Nanobody substitutions against a Deinococcus carboxypeptidase regulatory-like domain-containing protein

Target sequence: MKTFTLATSLVLLAAGAADALTVRGSVAGGNLPPDLRVAGVVVTPFGQVVQEVSSVPVEKGQFSLELPATAPTARAQVALTPQNVNWPGVIDPVQVSGQAQVAELKLFTYRDQNNNGRRDENEQLREVMADVRGANLFVVWVNTDVNVTASKGFQAGLKRGWNAFLVDVGRAVNVQPFADTTVVTVRLGR

Starting nanobody, numbered sequentially along the chain: EVQLVESGGGLVQAGGSLGLSCSASGLTFSDNAMGWYRQAPGKQREFVARITSDGTIYYADTVKGRFTISRDNAKNTVYLQMNSLKPEDTAVYYCSSQLDVDDEYWGQGTLVTVSS

This is the structural model for those sequences.
């Protein structure tokens, strides 16, 4: 008899605060390296990497990246200001509804060439884009609830913890929350 | 050994233009973000521009609309086209590449002087 010890109580530990987030995706293309991993990495408003917060293997072209409920380190957090909002679909002017600390997360890949489950020296990060039919995945952590608005209809209501959105940029900007059941497509660079 | 070599600095009159380039070796250029920073005398180094491997571009507010970053992956080179130059743009300009958290490489720098 196989006993499923599903830690449903562990899921409920995060239920009182929506601090955790899971990003499910598939990596486009054939002949993927067998040692490929997807990492969630906090970046500065100017795209500099600061903190890898999670990584998972790509198995059969798919991954499920779980972001921890723990906050990014203080070094990885920045004050939320109109000048620090360089997010997909954000066009000036930008308004923020209050004071907050934020951390933008981007997806990267790397090859775990020695299969130790960690990113070692010489296992370089490669930034990738994730989308659903052209709507870009955007992931951000915030220390308190705050709203961000910008031109062309950008509106994002951020709740304390990790937030994810799909951002579609056309004549107007559409921002929709990312559902846990949504599968993004990750495209490796050329 | 990662090496970044800037060129194209010089003296230019206010309102003029200048193009910088940075040749990179010892890294997989197409996989890495490339950036430009600058440092004026007595000031901290400040961010100017960055272009990621997927082509996302960032600018400091002080240069947006005047400077253009671009890259040529076939030549392992990143460029900074600087237009409408001001005396405040006078600085040593550094090319950078970040390979990992806390693992950032810098060139030797190229001096740009903007006279009024």
């Amino acid at each position: 008899m196989k006993t499923f010890t599903l830690a449903t109580s562990l899921v409920l530990l995060a239920a009182g605060a929506a601090d955790a987030l899971t990003v499910r995706g598939s990596v486009a293309g054939g002949n993927l390296p067998p040692d490929l991993r997807v990492a969630g990495v906090v970046v500065t408003p100017f795209g500099q990497v600061v903190q890898e917060v999670s990584s998972v293997p790509v198995e059969k072209g798919q991954f499920s990246l779980e972001l921890p409920a723990t906050a990014p380190t203080a070094r990885a957090q920045v004050a939320l200001t109109p000048q620090n909002v360089n997010w997909p679909g954000v066009i000036d002017p930008v308004q923020v509804s209050g004071q907050a600390q934020v951390a933008e997360l981007k997806l990267f890949t790397y090859r775990d060439q020695n299969n130790n489950g960690r990113r070692d020296e010489n296992e370089q990060l490669r930034e990738v884009m994730a989308d659903v039919r052209g709507a870009n995945l955007f992931v951000v952590w915030v220390n308190t609830d705050v709203n961000v608005t910008a031109s062309k209809g950008f509106q994002a209501g951020l709740k304390r913890g990790w937030n994810a959105f799909l951002v579609d940029v056309g004549r107007a900007v559409n921002v929709q929350p990312f559902a846990d059941t949504t599968v993004v497509t990750v495209r490796l660079g050329r | 050994e990662v090496q970044l070599v800037e060129s194209g600095g010089g003296l230019v009159q206010a309102g003029g233009s200048l193009g910088l380039s940075c040749s990179a070796s010892g890294l997989t250029f197409s996989d890495n973000a490339m950036g430009w920073y600058r440092q004026a005398p007595g000031k901290q180094r400040e961010f100017v521009a960055r272009i990621t491997s997927d082509g996302t571009i960032y600018y400091a507010d002080t240069v947006k609309g005047r400077f253009t970053i671009s890259r040529d992956n076939a030549k392992n080179t990143v460029y900074l086209q600087m237009n409408s130059l001001k005396p405040e743009d006078t600085a040593v300009y550094y090319c950078s590449s970040q390979l990992d958290v806390d693992d950032e490489y810098w060139g030797q720098g190229t001096l740009v002087t903007v006279s009024s």

All structures and outcomes here come from computation, so a better or worse ranking reflects a predicted interface and not a measured affinity.

Step 1. Ser53Asn ranks worse than the starting design, which remains the reference (the best design so far). In the nanobody's CDR2, Ser53 only grazes the target's Glu127. Asparagine adds bulk and an amide capable of hydrogen bonding, but the variant cannot be placed reliably on the target, and the faint original contact does not explain why.

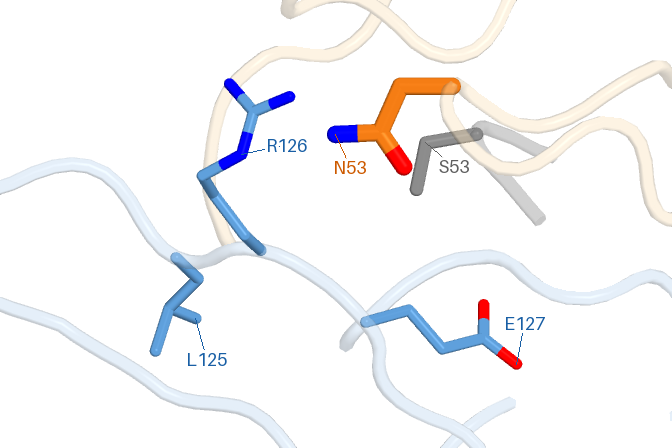
Ser53Asn near target Leu125, Arg126 and Glu127, with the old side chain in gray, the new one in orange and target residues in blue. The close-ups each come from a single predicted structure, whose polar contacts are dashed; the text follows the consensus of the predictions, so the two can differ.

Step 2. Tyr58Lys is predicted to be very harmful and is dropped. Tyr58, in CDR2, lies against the target's Pro45, Phe46, Gly47 and Asn86 and hydrogen bonds to its Lys106. The lysine variant has no dependable binding mode. It probably suffers both from losing the flat ring and from bringing a positive charge toward Lys106.

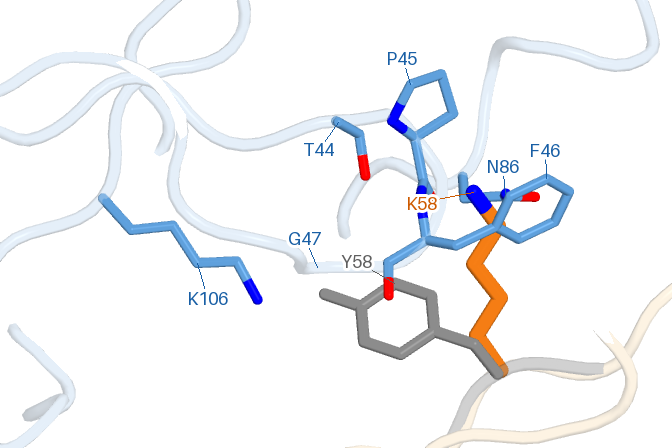
Tyr58Lys laid onto the reference pose, with target Pro45, Phe46, Gly47, Asn86 and Lys106.

Step 3. Val101Pro ranks far worse, so valine stays. This CDR3 residue makes a hydrophobic contact with the target's Val49 and Val50, and with proline the modelled complex becomes uncertain. Proline is also nonpolar, but it restricts the backbone and removes its NH, which may distort the loop.

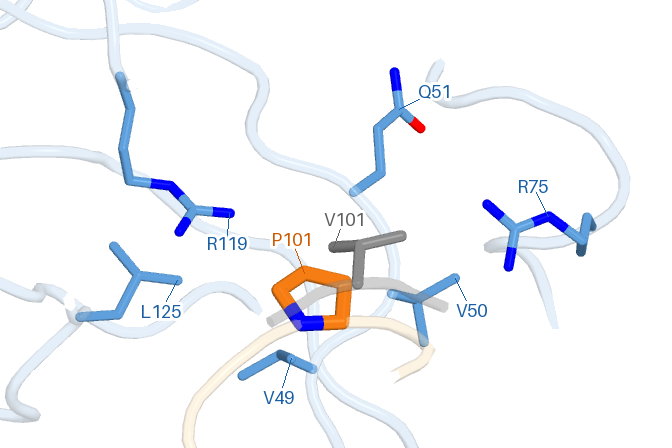
Val101Pro beside target Val49, Val50, Gln51, Arg75, Arg119 and Leu125.

Step 4. Arg50Ala is rejected, as it is predicted to be strongly harmful. The CDR2 arginine hydrogen bonds to the backbone of the target's Phe46 and rests along its Gly47 and Gln48. Alanine has neither the reach nor the donor groups to do this, which likely explains why no convincing complex emerges.

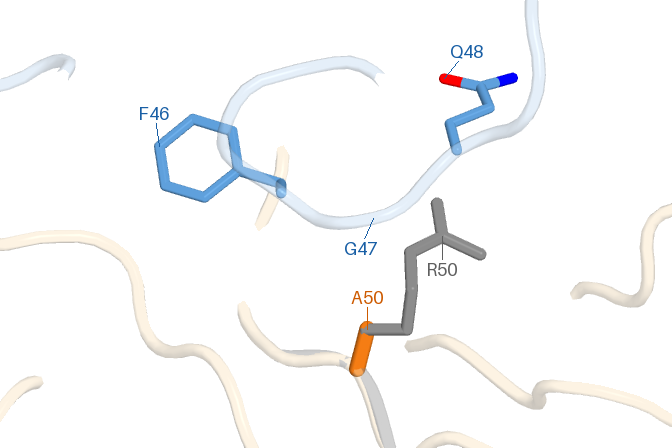
Arg50Ala superimposed on the reference pose, with target Phe46, Gly47 and Gln48.

Step 5. Val101Ile is predicted to be helpful and becomes the reference. Isoleucine keeps valine's contacts with the target's Val49 and Val50 and extends along the strand to Gln51 and Glu52. Elsewhere, the nanobody's Asp54 now presses against target Glu127. The extra carbon appears to cover more surface while preserving the branched, hydrophobic character that suits this patch.

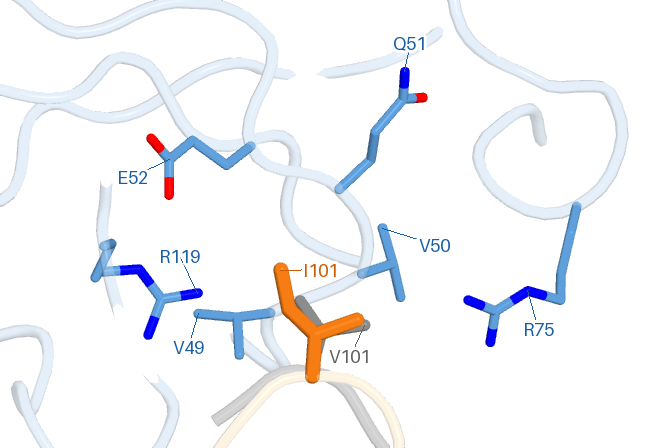
Val101Ile with target Val49, Val50, Gln51, Glu52, Arg75 and Arg119.

Step 6. Leu99Lys ranks far below the new reference and is discarded. Leu99, in CDR3, makes only marginal contact with the target's Gln124, yet the lysine variant has no well-defined position on the target. The contacts do not account for so large a loss. The leucine may support the shape of its own loop.

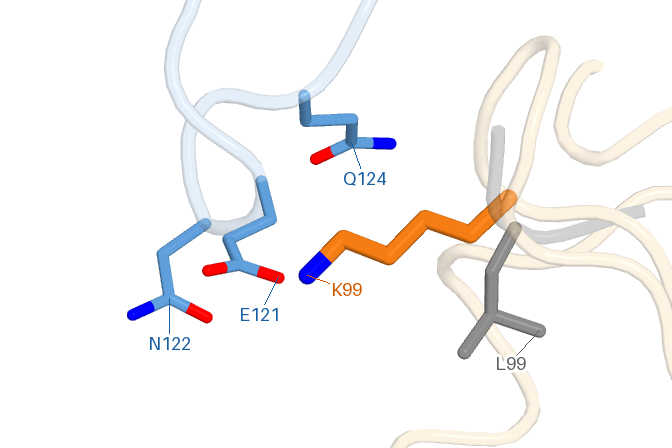
Leu99Lys near target Glu121, Asn122 and Gln124.

Step 7. Gln98Tyr is predicted to be very harmful, and glutamine is retained. From CDR3, Gln98 fits against the target's Gln48 and Val49 and hydrogen bonds to the Val49 backbone. The tyrosine variant yields no trustworthy complex. A large, rigid ring probably cannot reproduce the bond made by a slender, flexible amide side chain.

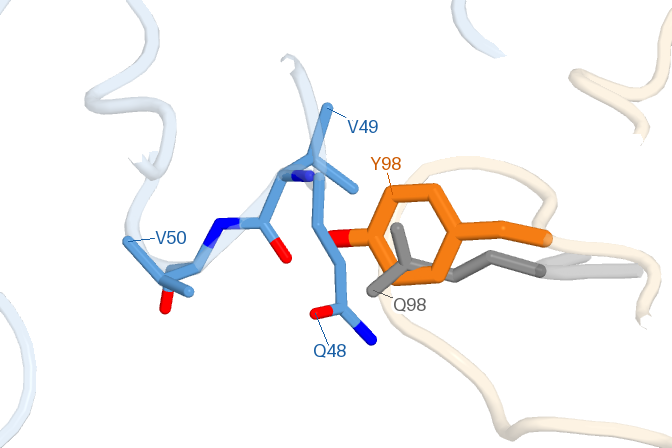
Gln98Tyr laid onto the reference pose, with target Gln48, Val49 and Val50.

Step 8. Asp31Gln is predicted to be harmless but no improvement, so the reference stands. Asp31, in CDR1, forms a salt bridge with the target's Arg126 in the starting design, but in the current reference it only brushes Gln124, Leu125 and Arg126. Glutamine settles against Arg126, while the contact between nanobody Asp54 and target Glu127 disappears. A negative charge at position 31 seems dispensable in this background.

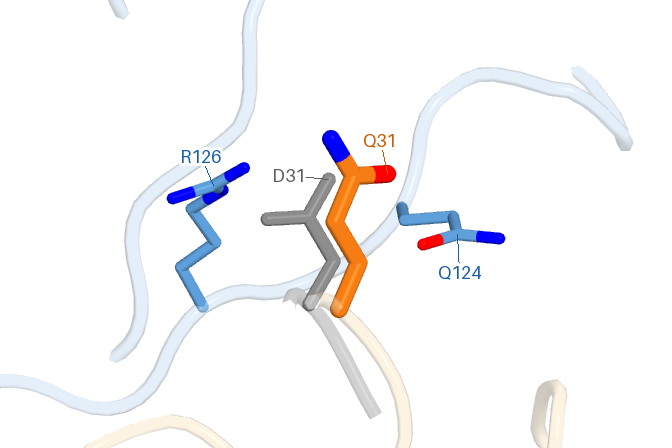
Asp31Gln with target Gln124 and Arg126.

Step 9. Asn32Met ranks about the same as the reference and is not adopted. The CDR1 asparagine hydrogen bonds to the target's Gln124, whereas methionine just skims that residue. The bond probably contributes little, as is common where water can serve as an alternative partner.

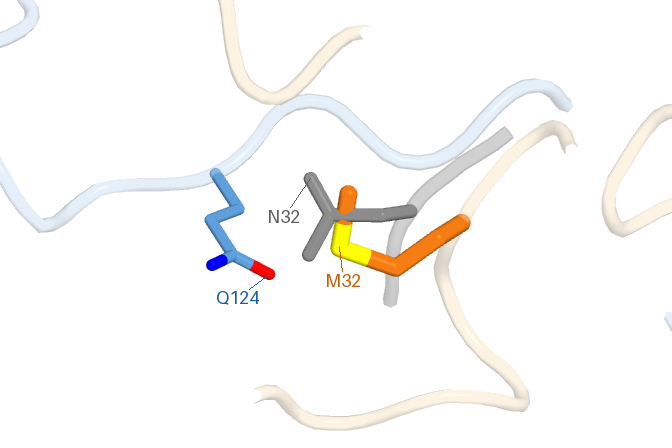
Asn32Met beside target Gln124.

Step 10. Asp100Tyr ranks worse, and aspartate stays. Asp100, in CDR3, forms a salt bridge with the target's Arg119; tyrosine instead lies along the target loop from Glu121 to Gln124. Elsewhere, nanobody Ser53 gains hydrogen bonds to target Glu127, and Ile101 reaches target Leu125. However, the nanobody's Asn32 loses its bond to Gln124, and its Asp54 and Gln98 lose contact with Glu127 and Gln48, respectively. The new contacts apparently do not repay the lost charge pair and the accompanying rearrangement.

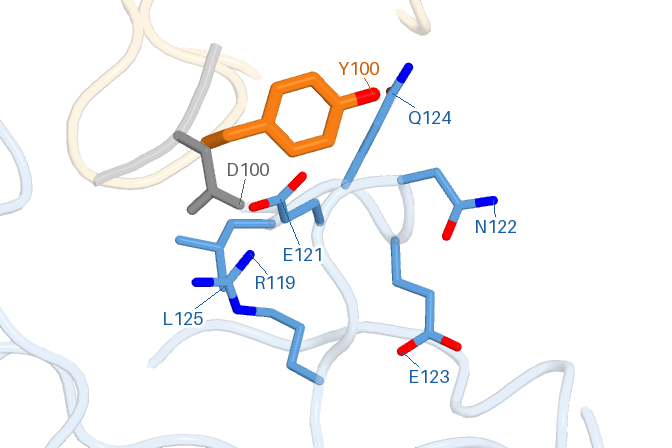
Asp100Tyr with target Arg119, Glu121, Asn122, Glu123, Gln124 and Leu125.

Step 11. Asp102Gln is predicted to do severe harm and is set aside. This CDR3 aspartate makes a salt bridge with Arg75, on a target helix, and the glutamine variant cannot be positioned with confidence. Glutamine is longer and neutral, so the result suggests that the charge pair matters, although length may also play a part.

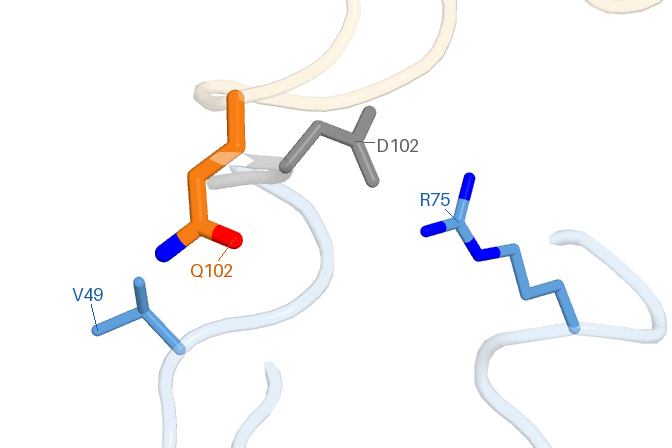
Asp102Gln with target Val49 and Arg75.

Step 12. Gln98Thr ranks far worse and is not kept. Threonine is polar, but probably too short to replace glutamine's hydrogen bond to the backbone of target Val49, and the predicted arrangement is again unreliable. With both a larger and a smaller residue faring badly, this position seems to need glutamine's particular reach and geometry.

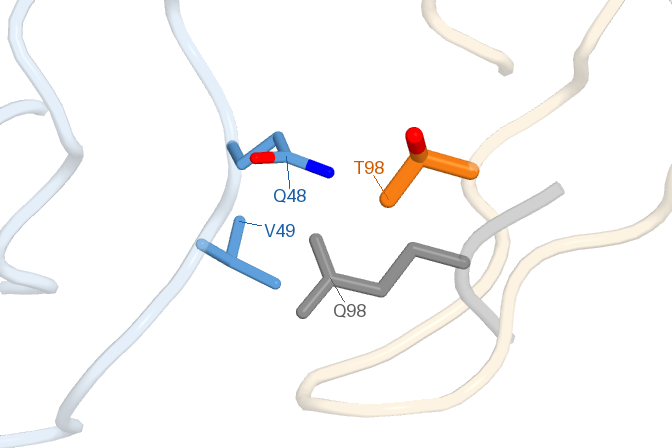
Gln98Thr beside target Gln48 and Val49.

Step 13. Asp54Glu ranks better and joins Ile101 in the reference. Asp54, in CDR2, touches the target's Glu127 and holds its own negative charge close to that acid. Glutamate runs along the target strand, contacting Glu127, Val128 and Met129. The charge is unchanged, so the benefit plausibly comes from length: an extra methylene adds packing and lets the carboxylate move away from its like-charged neighbour.

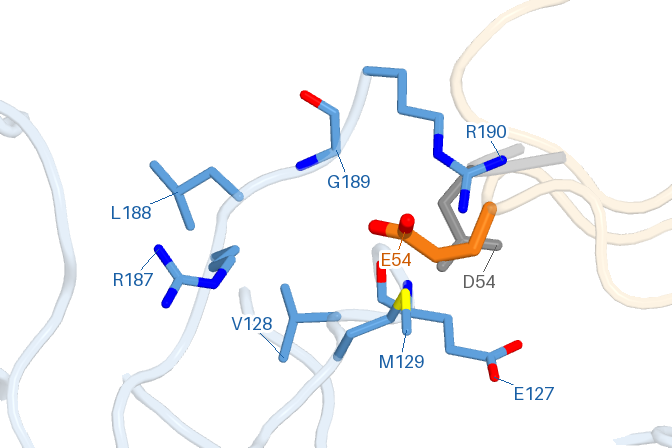
Asp54Glu with target Glu127, Val128, Met129 and the segment from Arg187 to Arg190.

Step 14. Ile101Val, a return to the starting residue, is predicted to be harmful, so isoleucine remains. Valine still touches the target's Val49 and Val50 but gives up Gln51 and Glu52, and nanobody Glu54 loses contact with target Glu127. This mirrors step 5: the longer side chain is favored with either acid at position 54.

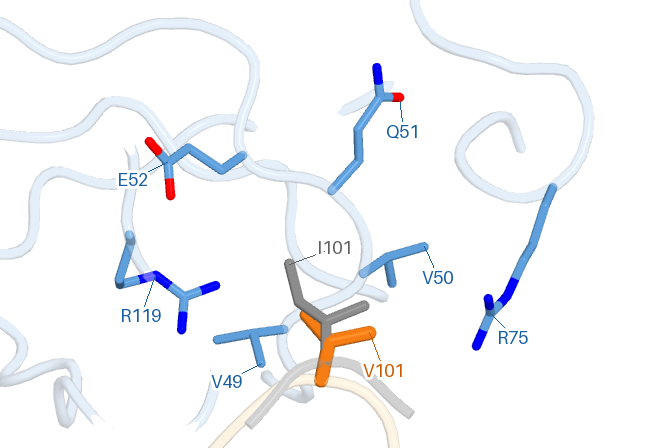
Ile101Val with target Val49, Val50, Gln51, Glu52, Arg75 and Arg119.

Step 15. Tyr58Leu ranks far worse, leaving the reference unchanged. Leucine is hydrophobic, but lacks both the flat face that tyrosine presents to the target's Pro45, Phe46 and Gly47 and the hydroxyl that can bond to Lys106. No reliable complex is predicted, suggesting that hydrophobic bulk alone is insufficient.

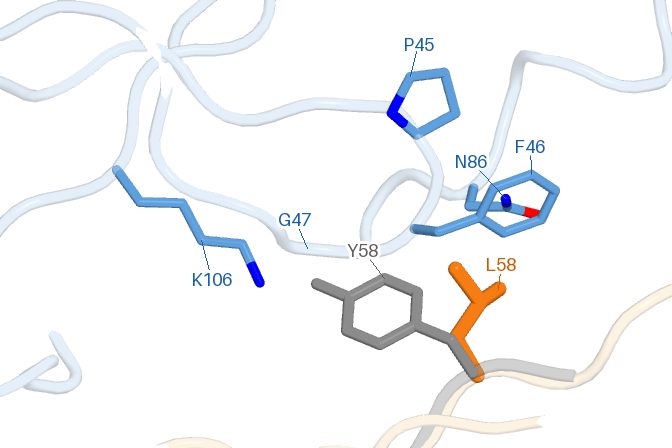
Tyr58Leu superimposed on the reference pose, with target Pro45, Phe46, Gly47, Asn86 and Lys106.

Step 16. Tyr58His is also predicted to be very harmful and is dropped. Histidine offers an aromatic ring and hydrogen bonding, yet its variant finds no clear binding mode. The smaller, more polar ring probably cannot cover the target's Pro45 to Gly47 loop and reach Lys106 as tyrosine does.

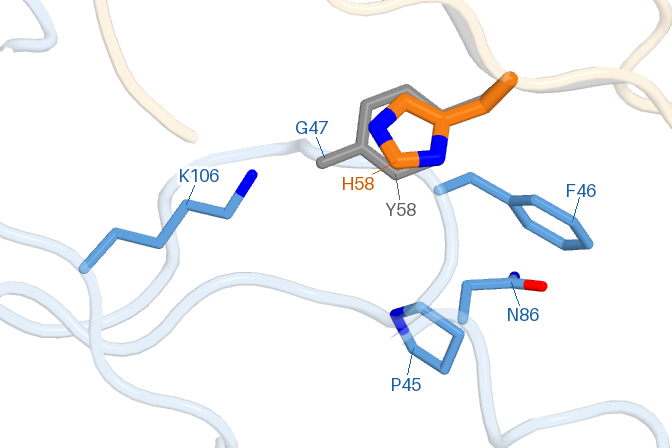
Tyr58His laid onto the reference pose, with target Pro45, Phe46, Gly47, Asn86 and Lys106.

Step 17. Tyr58Arg falls far down the ranking, and tyrosine is retained. Arginine has length and a planar end, but would bring positive charge near the target's Lys106, and the variant's placement is uncertain. Repulsion cannot explain the leucine result, so the likelier common cause at this position is losing tyrosine's combination of broad ring and hydroxyl.

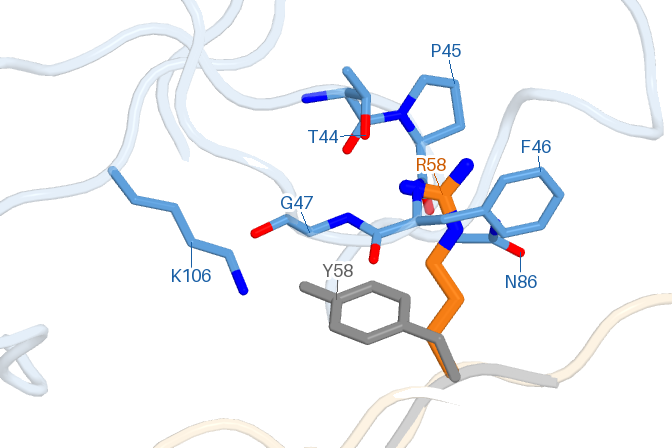
Tyr58Arg superimposed on the reference pose, with target Pro45, Phe46, Gly47, Asn86 and Lys106.

Step 18. Ser53Asn, now made alongside Glu54 and Ile101, ranks far better and becomes the reference. Ser53 has only a glancing contact with the target's Arg126 and Glu127, whereas asparagine hydrogen bonds to the Glu127 backbone. Nanobody Leu99 also gains a backbone-to-backbone hydrogen bond with target Leu125. The same substitution ranks worse in step 1, so its value depends on context. The neighbouring Glu54 may help position the amide, but no variant separates its influence from that of Ile101.

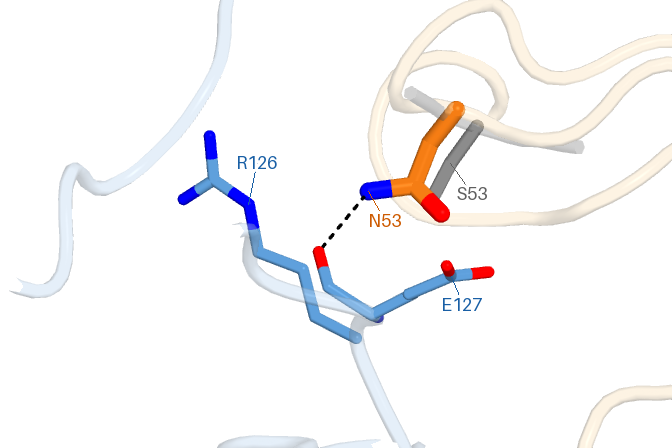
Ser53Asn with target Arg126 and Glu127.

The best design overall carries Ser53Asn/Asp54Glu/Val101Ile. It ranks far better than the start, and its interface is predicted with confidence.

Final nanobody sequence: EVQLVESGGGLVQAGGSLGLSCSASGLTFSDNAMGWYRQAPGKQREFVARITNEGTIYYADTVKGRFTISRDNAKNTVYLQMNSLKPEDTAVYYCSSQLDIDDEYWGQGTLVTVSS

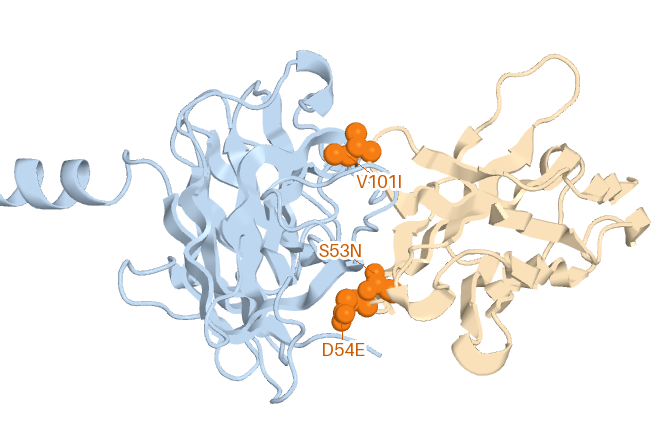
The whole final complex, with the target in pale blue, the nanobody in pale orange and the side chains that differ from the start as orange spheres.

The predictions favor a binder that holds the target's Pro45 to Glu52 segment with closely fitted side chains. On the nanobody, that means tyrosine at 58 to cover the loop and bond to target Lys106, arginine at 50 and glutamine at 98 to bond to the target backbone, and isoleucine at 101 to extend hydrophobic packing along the strand. Framework residues Phe47 and Tyr37 also contact this segment in the final model, though neither is varied here.

The predictions also favor aspartates at nanobody positions 100 and 102, facing the target's Arg119 and Arg75. Along the target's Leu125 to Met129 stretch, they favor glutamate at nanobody position 54 and, with Glu54 and Ile101 in place, asparagine at 53 to bond to the backbone. Nanobody positions 31 and 32 appear more tolerant, each accepting the substitution tried without gain.

The changes to avoid are replacing the nanobody's Tyr58, Arg50 or Gln98, removing either of the salt-bridging CDR3 acids, shortening Ile101 or putting proline there, and introducing lysine at 99. The predicted gains come from modest extensions that keep a side chain's general chemistry, and a substitution that ranks poorly can merit another try once the surrounding interface has changed.